Scientist: The target is a bacterial gamma-glutamylcyclotransferase family protein: MPKVFVYGTLRKGESRSFLLTDCKFLGYAKAKGFLLYNVSSFPGMVPGEGEVIGEVYEIPESLLEKLDKVEDVPNLFRRELIEVVLEDGIGILAYVYLYNKKVDNKLLIPSGDWKDVSKF

The starting nanobody, numbered sequentially along its chain, is: QVQLQESGGGLVQPGGSLRLSCAASGSISSFDAVGWYRQPPGKQREWVATIYSDGTLLYADSVKGRFAISRDNAKNTVYLQMNDLKPEDTAVYYCNAIKGKTDSWGQGTQVTVSS

Structure prediction before any mutation:
Amino acid sequence: MPKVFVYGTLRKGESRSFLLTDCKFLGYAKAKGFLLYNVSSFPGMVPGEGEVIGEVYEIPESLLEKLDKVEDVPNLFRRELIEVVLEDGIGILAYVYLYNKKVDNKLLIPSGDWKDVSKF
Amino acid sequence: QVQLQESGGGLVQPGGSLRLSCAASGSISSFDAVGWYRQPPGKQREWVATIYSDGTLLYADSVKGRFAISRDNAKNTVYLQMNDLKPEDTAVYYCNAIKGKTDSWGQGTQVTVSS
């Protein structure tokens, strides 16, 4: 089953976490080599010298197709396979939704953690 | 900009029923999903139920078997039928609709379950 790394509105307790209802939570994780930006009511993750905090879920392939739609793939986001590191230090491959538009450097989330700016 | 308006909240005794309505200013068939959240007193907002555009229904474990979500596309309205209400169901209930990365929220309607 596909694995997905989520870092924004899909995370536990966030506004879109219902999309992952009944999916197996595999753990908290970090994605090295990426930066996190406050885009609007949601974050955007892009390549860069940083680290992004997130969560990994095991999901059915049919749900991956629904996530592509709600993430406006391929226009606003693109889905890529990346390595993330679980809390126990194990690296795993997971899909992620990377942001496809320009970011405003003033809106960098220095911690790489959406929970630090989310108001949900 | 789609506006959502909830109605149907009120005071009810334990074991009672209420039906909440969420009326949209535009076509509800254009949303990817429409759902209900609630915020109990002094607690964080929590998800309750969602209906997807394809008709798939999802429920939080705490309401399965007691609540039913449905929609009427002709009236641009989503309903939450709440049965066997308990004091822990007391909350402000919010309607939410998503289309891509855009969220729309209603103002909320108060549901109070008290003897």

Every structure and binding effect we discuss is a computed prediction, not a measurement.

What does K99F do in the binder?

Colleague: Predicted affinity falls. Neither lysine nor phenylalanine at this CDR3 position keeps a steady hold on the target, and neighboring I98 gains packing against target F18. The contacts don't explain the loss.

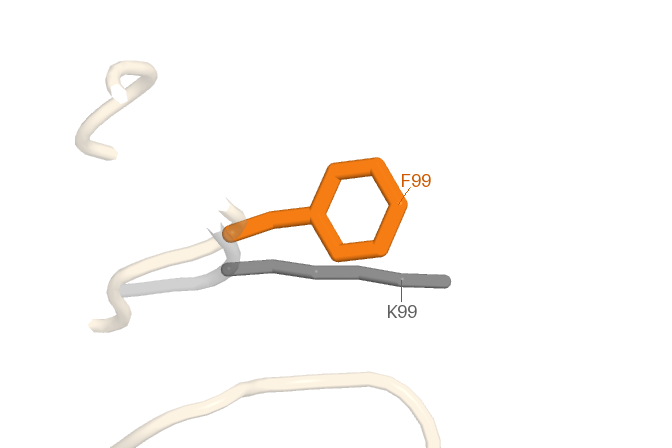
K99F, with no target residue near enough to draw; in the close-ups, old side chains are gray, new ones orange and target residues blue. The close-ups each come from a single predicted structure, whose polar contacts are dashed; the text follows the consensus of the predictions, so the two can differ.

Scientist: And K101L+D103P, also in CDR3?

Colleague: That is a far poorer predicted binder, with no reliable placement on the target. In the starting design, K101 forms a salt bridge with target E71 and lies against target F42, L76 and F77, while D103 pairs with target R16. Both charges go, and proline restricts the backbone, so either replacement could be responsible.

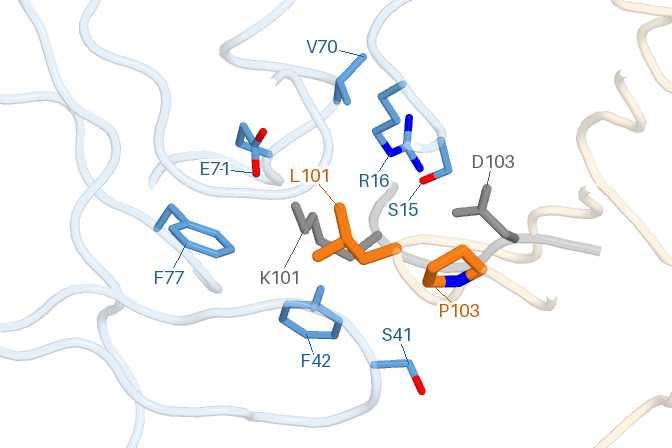
K101L+D103P with target R16, F42, E71 and F77.

Scientist: What about D32G+G100S?

Colleague: Predicted affinity drops sharply, and the complex becomes uncertain. Binder D32, in CDR1, rests against target K69 and V70 and pairs with the lysine's charge. Binder G100 hydrogen-bonds through its backbone to target R16. Removing one side chain and adding the other might disturb both loops.

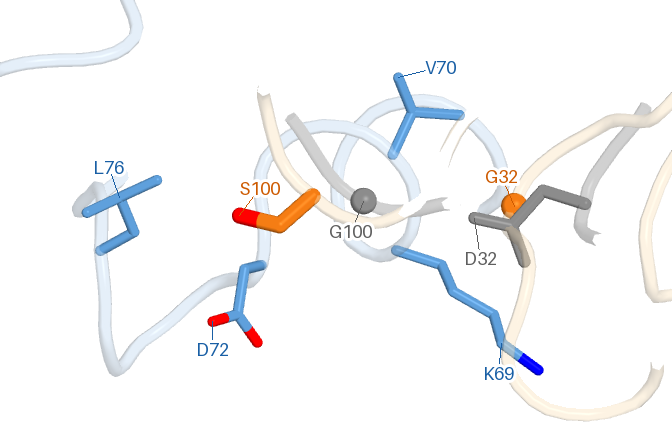
D32G+G100S with target K69, V70, D72 and L76.

Scientist: How does D32A+T102R fare?

Colleague: It is expected to be a weaker binder. Alanine keeps the packing on target K69 and V70 but cannot form the salt bridge. Binder position 102 only grazes target R16, before and after. CDR2 picks up contacts, while framework Y37, R45 and W105 lose target F120. Those losses may outweigh the gains.

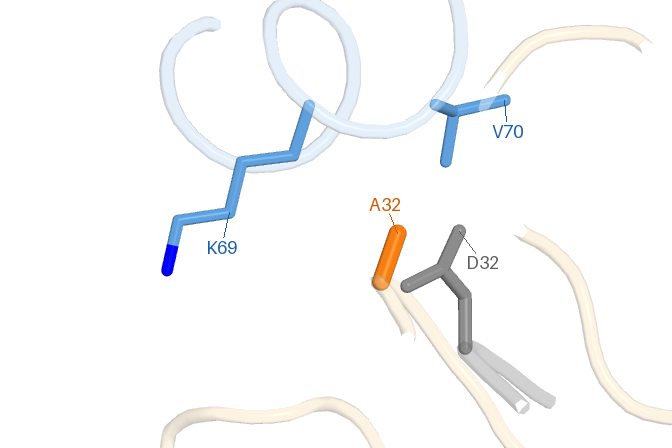
The D32A replacement with target K69 and V70.

Scientist: What happens with S53D, in CDR2?

Colleague: Predicted affinity is essentially unchanged. The serine only brushes target K69, whereas aspartate forms a salt bridge with it. Surface charge pairs compete with water, which may be why this adds so little. The starting sequence remains the working design.

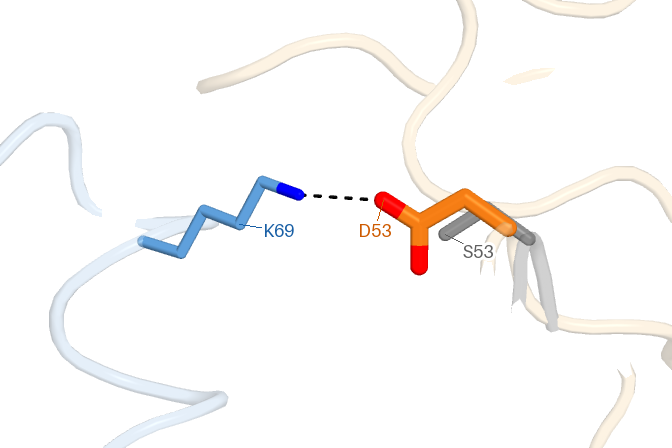
S53D with target K69.

Scientist: And K99G+T102N?

Colleague: This variant is expected to be a much weaker binder and has no dependable docked structure. Binder K99 has no lasting target contact and T102 scarcely reaches target R16, so lost contacts explain little. A glycine beside G100 might make CDR3 too flexible.

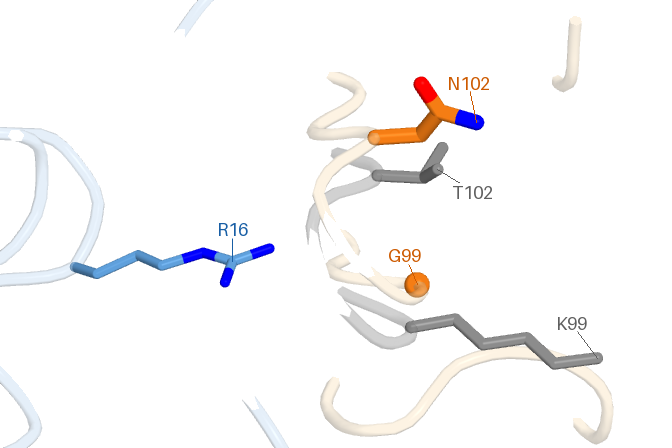
K99G+T102N with target R16.

Scientist: What comes of I28S+K99L?

Colleague: It is a poorer predicted binder. Neither position, in CDR1 or CDR3, engages the target steadily in either form. As with K99F, binder I98 gains contact with target F18 without a net benefit. K99 may matter indirectly, though I28S could contribute here.

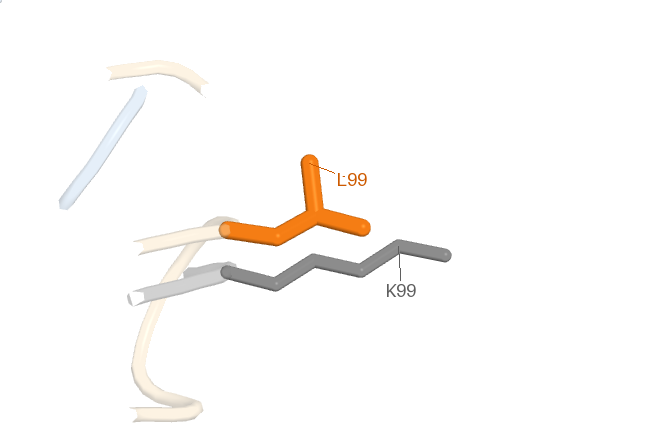
The K99L replacement, with no target residue near enough to draw.

Scientist: How about Y52H+D54F, both in CDR2?

Colleague: Predicted affinity stays about level, so the working design stands. The binder shifts, and histidine lies against target F18 where tyrosine met target L19. Phenylalanine gives up the salt bridge from D54 to target K66, and binder D32 loses its bridge to target K69. Framework Y37 leaves target F120 but gains target G13 and E14, which may compensate.

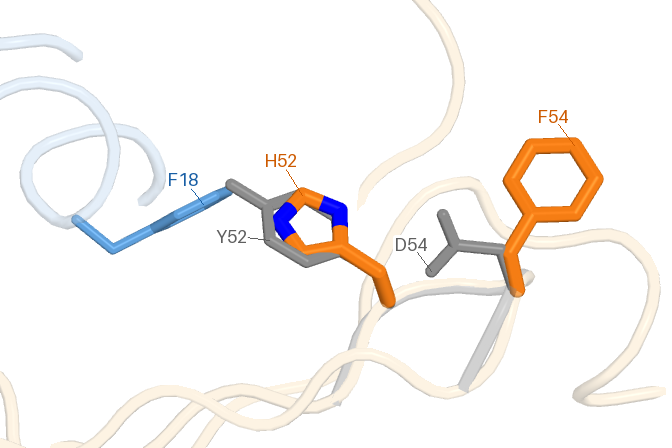
Y52H+D54F with target F18, the old binder overlaid on the new pose.

Scientist: What does G100A+K101S give?

Colleague: A much poorer predicted binder. Alanine retains the backbone hydrogen bond to target R16, but the short serine touches only target F42, losing lysine's contacts with target E71, L76 and F77. The binder also shifts, gaining framework contacts around target G13 to S15 and losing the salt bridge from its D32. Lost reach at 101 is a plausible cause, but so is the added methyl at 100.

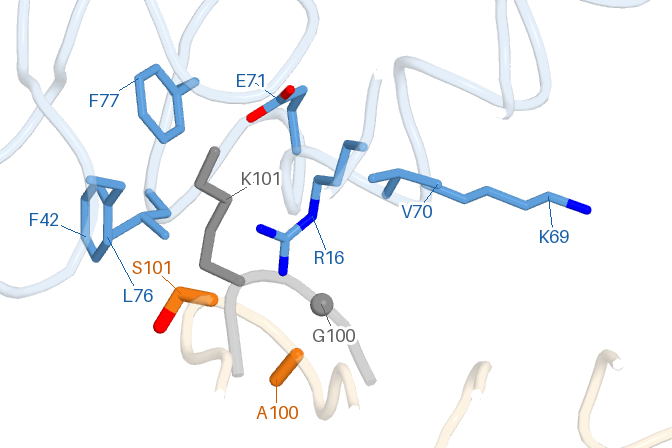
G100A+K101S with target R16, F42, E71, L76 and F77.

Scientist: And K101E+D103V?

Colleague: Predicted affinity falls steeply, leaving no trustworthy pose. Glutamate puts a negative charge where lysine paired with target E71, and valine cannot pair with target R16 as aspartate does. Repulsion may contribute, but the two effects can't be separated.

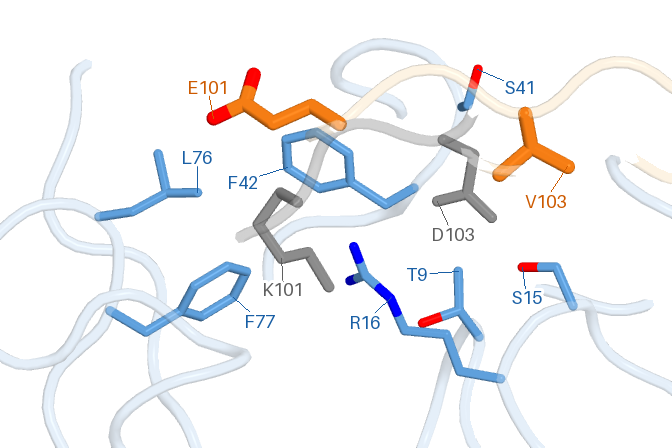
K101E+D103V with target S15, R16, F42 and F77.

Scientist: What is the effect of A33P, in CDR1?

Colleague: It is about an equal predicted binder and is not carried forward. Alanine has no steady contact, while proline's nonpolar ring sits against target F18 and L19. Binder I98 gains target F18 and V70 as binder D32 loses V70. The extra packing brings no clear advantage.

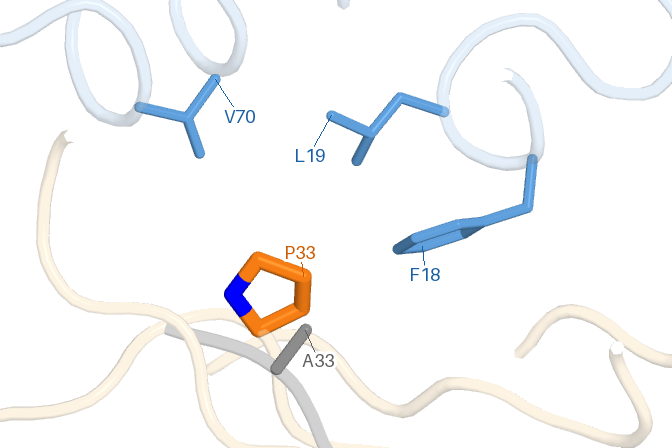
A33P with target F18, L19 and V70.

Scientist: How does D54Y+D103Q turn out?

Colleague: It is expected to be a far weaker binder, and its placement is unresolved. The replacements remove the acids that pair with target K66 and R16. Since the variant containing D54F held level, I suspect glutamine at 103 more, although tyrosine at 54 has no separate test.

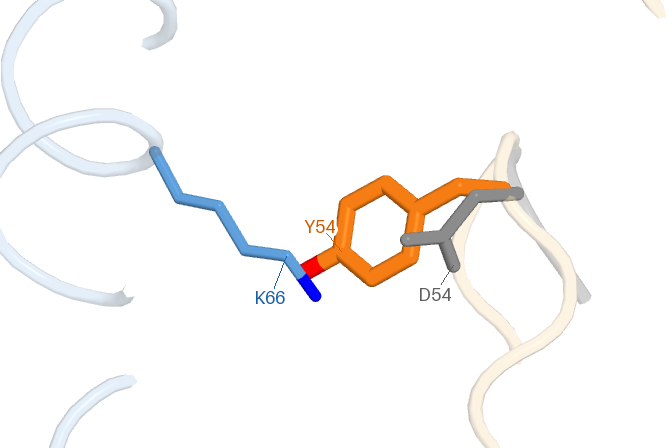
The D54Y replacement with target K66, the variant overlaid on the earlier pose.

Scientist: What about D32G+Y52F?

Colleague: There is a large fall in predicted affinity. Glycine hardly touches target K69 and V70 and has no charge to offer. Phenylalanine keeps tyrosine's packing on target L19 and adds target K66, while binder K101 loses packing on target E71. Both variants containing D32G fare badly, perhaps because glycine loosens CDR1, but neither isolates it.

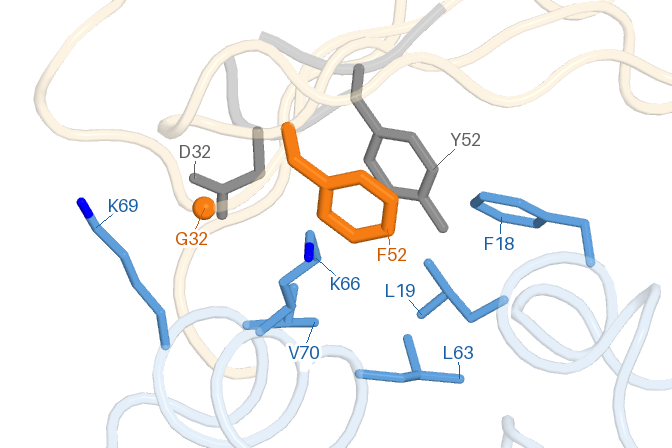
D32G+Y52F with target L19, K66, K69 and V70.

Scientist: And G100I alone?

Colleague: It is a far poorer predicted binder, with no convincing complex. Glycine brings the binder's backbone close enough to hydrogen-bond with target R16. A branched side chain probably crowds that spot or disfavors the loop's shape. Serine and alanine here also appear in much poorer variants, consistent with a need for glycine.

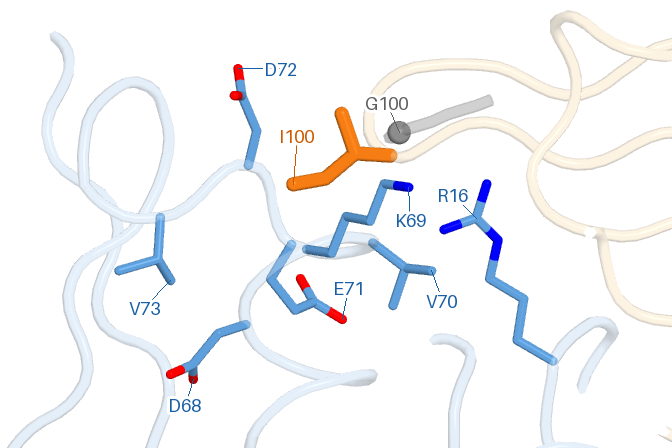
G100I with target R16, K69, V70 and E71, the variant overlaid on the earlier pose.

Scientist: What does Y52L+L58K do in CDR2?

Colleague: Predicted affinity rises, and this becomes the working design. Leucine packs against target F18 instead of tyrosine's partner, target L19, while position 58 only skims F18 in either form. The binder shifts: its A33 meets F18, and its Y37 trades target F120 for packing on target G13 and a hydrogen bond to target E14's backbone. Binder D32 loses target K69 and V70. Leucine may suit the aromatic ring in this arrangement, but neither replacement can take sole credit.

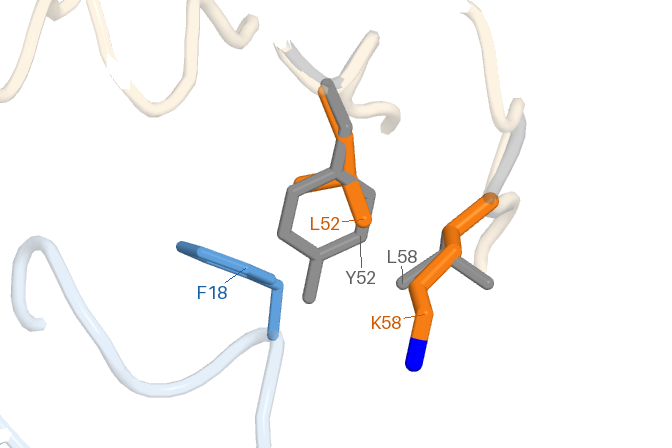
Y52L+L58K with target F18, the old binder overlaid on the new pose.

Scientist: On that background, what about K101I+T102I?

Colleague: Predicted affinity barely moves, so the working design stays. Binder I101 keeps the packing on target F42 and L76, loses the salt bridge to target E71, and makes its backbone hydrogen bond to target R16 instead of S41. I102 only brushes the target, much like threonine, and binder D103 gains packing on target S15. In this setting, nonpolar bulk at 101 seems able to do without the charge.

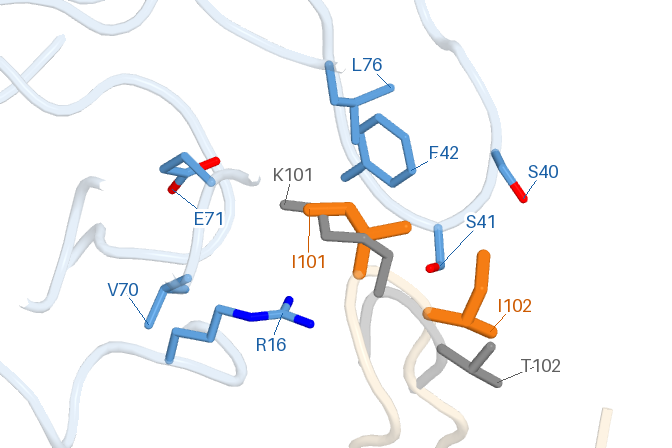
K101I+T102I with target R16, S41, F42, E71 and L76.

Scientist: How does T50R+D103L compare?

Colleague: It is expected to be a much weaker binder, and no pose is reliable. Binder T50, in CDR2, lies against target F18, where a long, charged arginine may fit poorly. Leucine cannot reproduce D103's hydrogen bond to target S15 or its salt bridge to target R16. Either could explain the result.

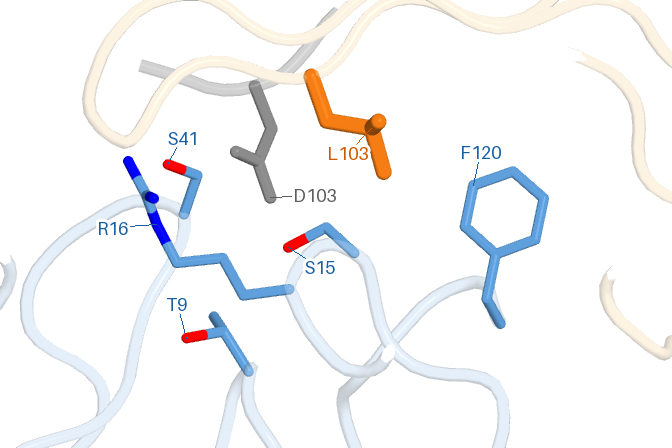
The D103L replacement with target T9, S15, R16 and S41.

Scientist: And D103T?

Colleague: That is a better predicted binder and the new working design. Aspartate's bonds to target S15 and R16 give way to a hydrogen bond from threonine to R16, and binder T102 gains a backbone hydrogen bond to the same arginine. So the negative charge is dispensable here. A small polar group may let the loop settle against R16, which would fit the poor showing of proline, valine, leucine and the longer glutamine, though each came with another replacement.

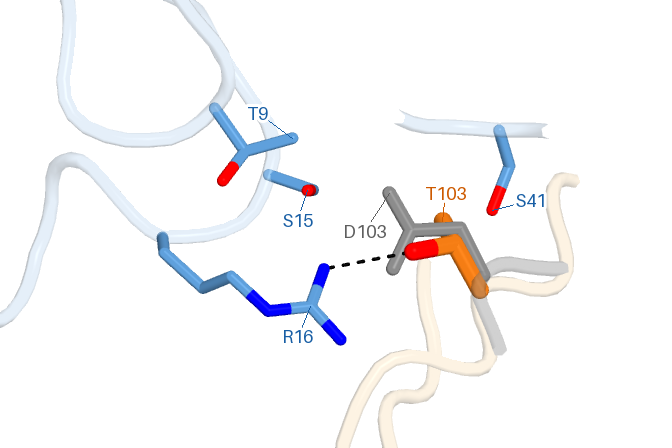
D103T with target T9, S15, R16 and S41.

Scientist: What happens with I98V+T102A, in CDR3?

Colleague: The variant is expected to be a stronger binder and becomes the working design. Valine keeps isoleucine's packing on target R16 and F18 and adds target S15. Alanine preserves the hydrogen bond to R16, which uses the binder's backbone. Binder K58 also gains a hydrogen bond to target F18's backbone. Smaller side chains may allow a closer fit, though their separate shares are unknown.

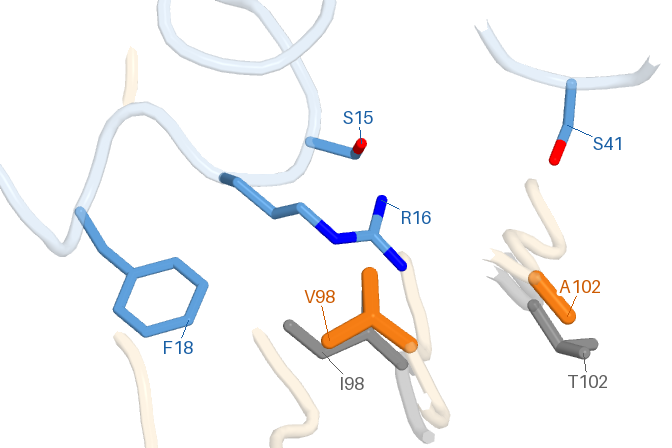
I98V+T102A with target S15, R16, F18 and S41.

Scientist: Which design is best overall?

Colleague: This one, carrying Y52L+L58K+I98V+T102A+D103T. It is a far better predicted binder than the start, with a confidently modelled interface. Its sequence is: QVQLQESGGGLVQPGGSLRLSCAASGSISSFDAVGWYRQPPGKQREWVATILSDGTLKYADSVKGRFAISRDNAKNTVYLQMNDLKPEDTAVYYCNAVKGKATSWGQGTQVTVSS

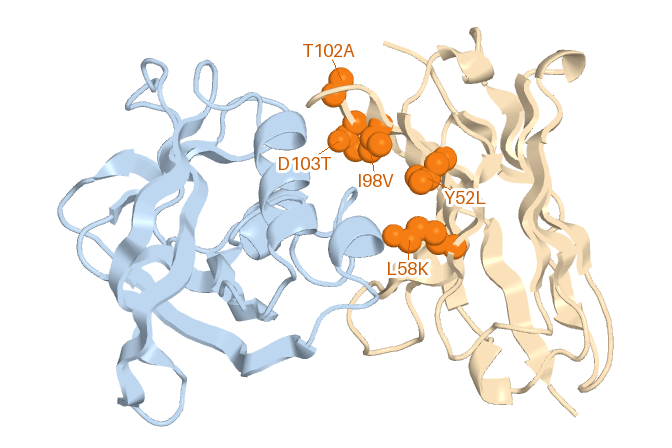
The whole final complex, with the target pale blue, the binder pale orange and side chains that differ from the start as orange spheres.

Scientist: So what does this target want from a binder?

Colleague: The predictions favor close engagement of target G13 to F18. The ring of F18 is met by binder A33, W47, T50, L52 and V98, mostly nonpolar side chains, while binder K58 bonds to its backbone. Framework Y37 and R45 supply polar bonds along target G13 to S15, and binder R45, Y94 and W105 lie against target F120.

At target R16, the predictions favor hydrogen bonds from a compact CDR3, with glycine at 100, alanine at 102 and threonine at 103. Binder position 101 seems to need enough bulk to cover target F42 and L76. Lysine does so while pairing with target E71, and isoleucine is tolerated alongside T102I.

They argue against adding a side chain at 100, or replacing K99 despite its lack of steady contacts. Paired replacements also cast doubt on glycine at 32, arginine at 50, serine, glutamate or leucine at 101, and nonpolar or longer residues at 103. Salt bridges to target K66 and K69 look like a low priority, since the best predicted binder manages without them.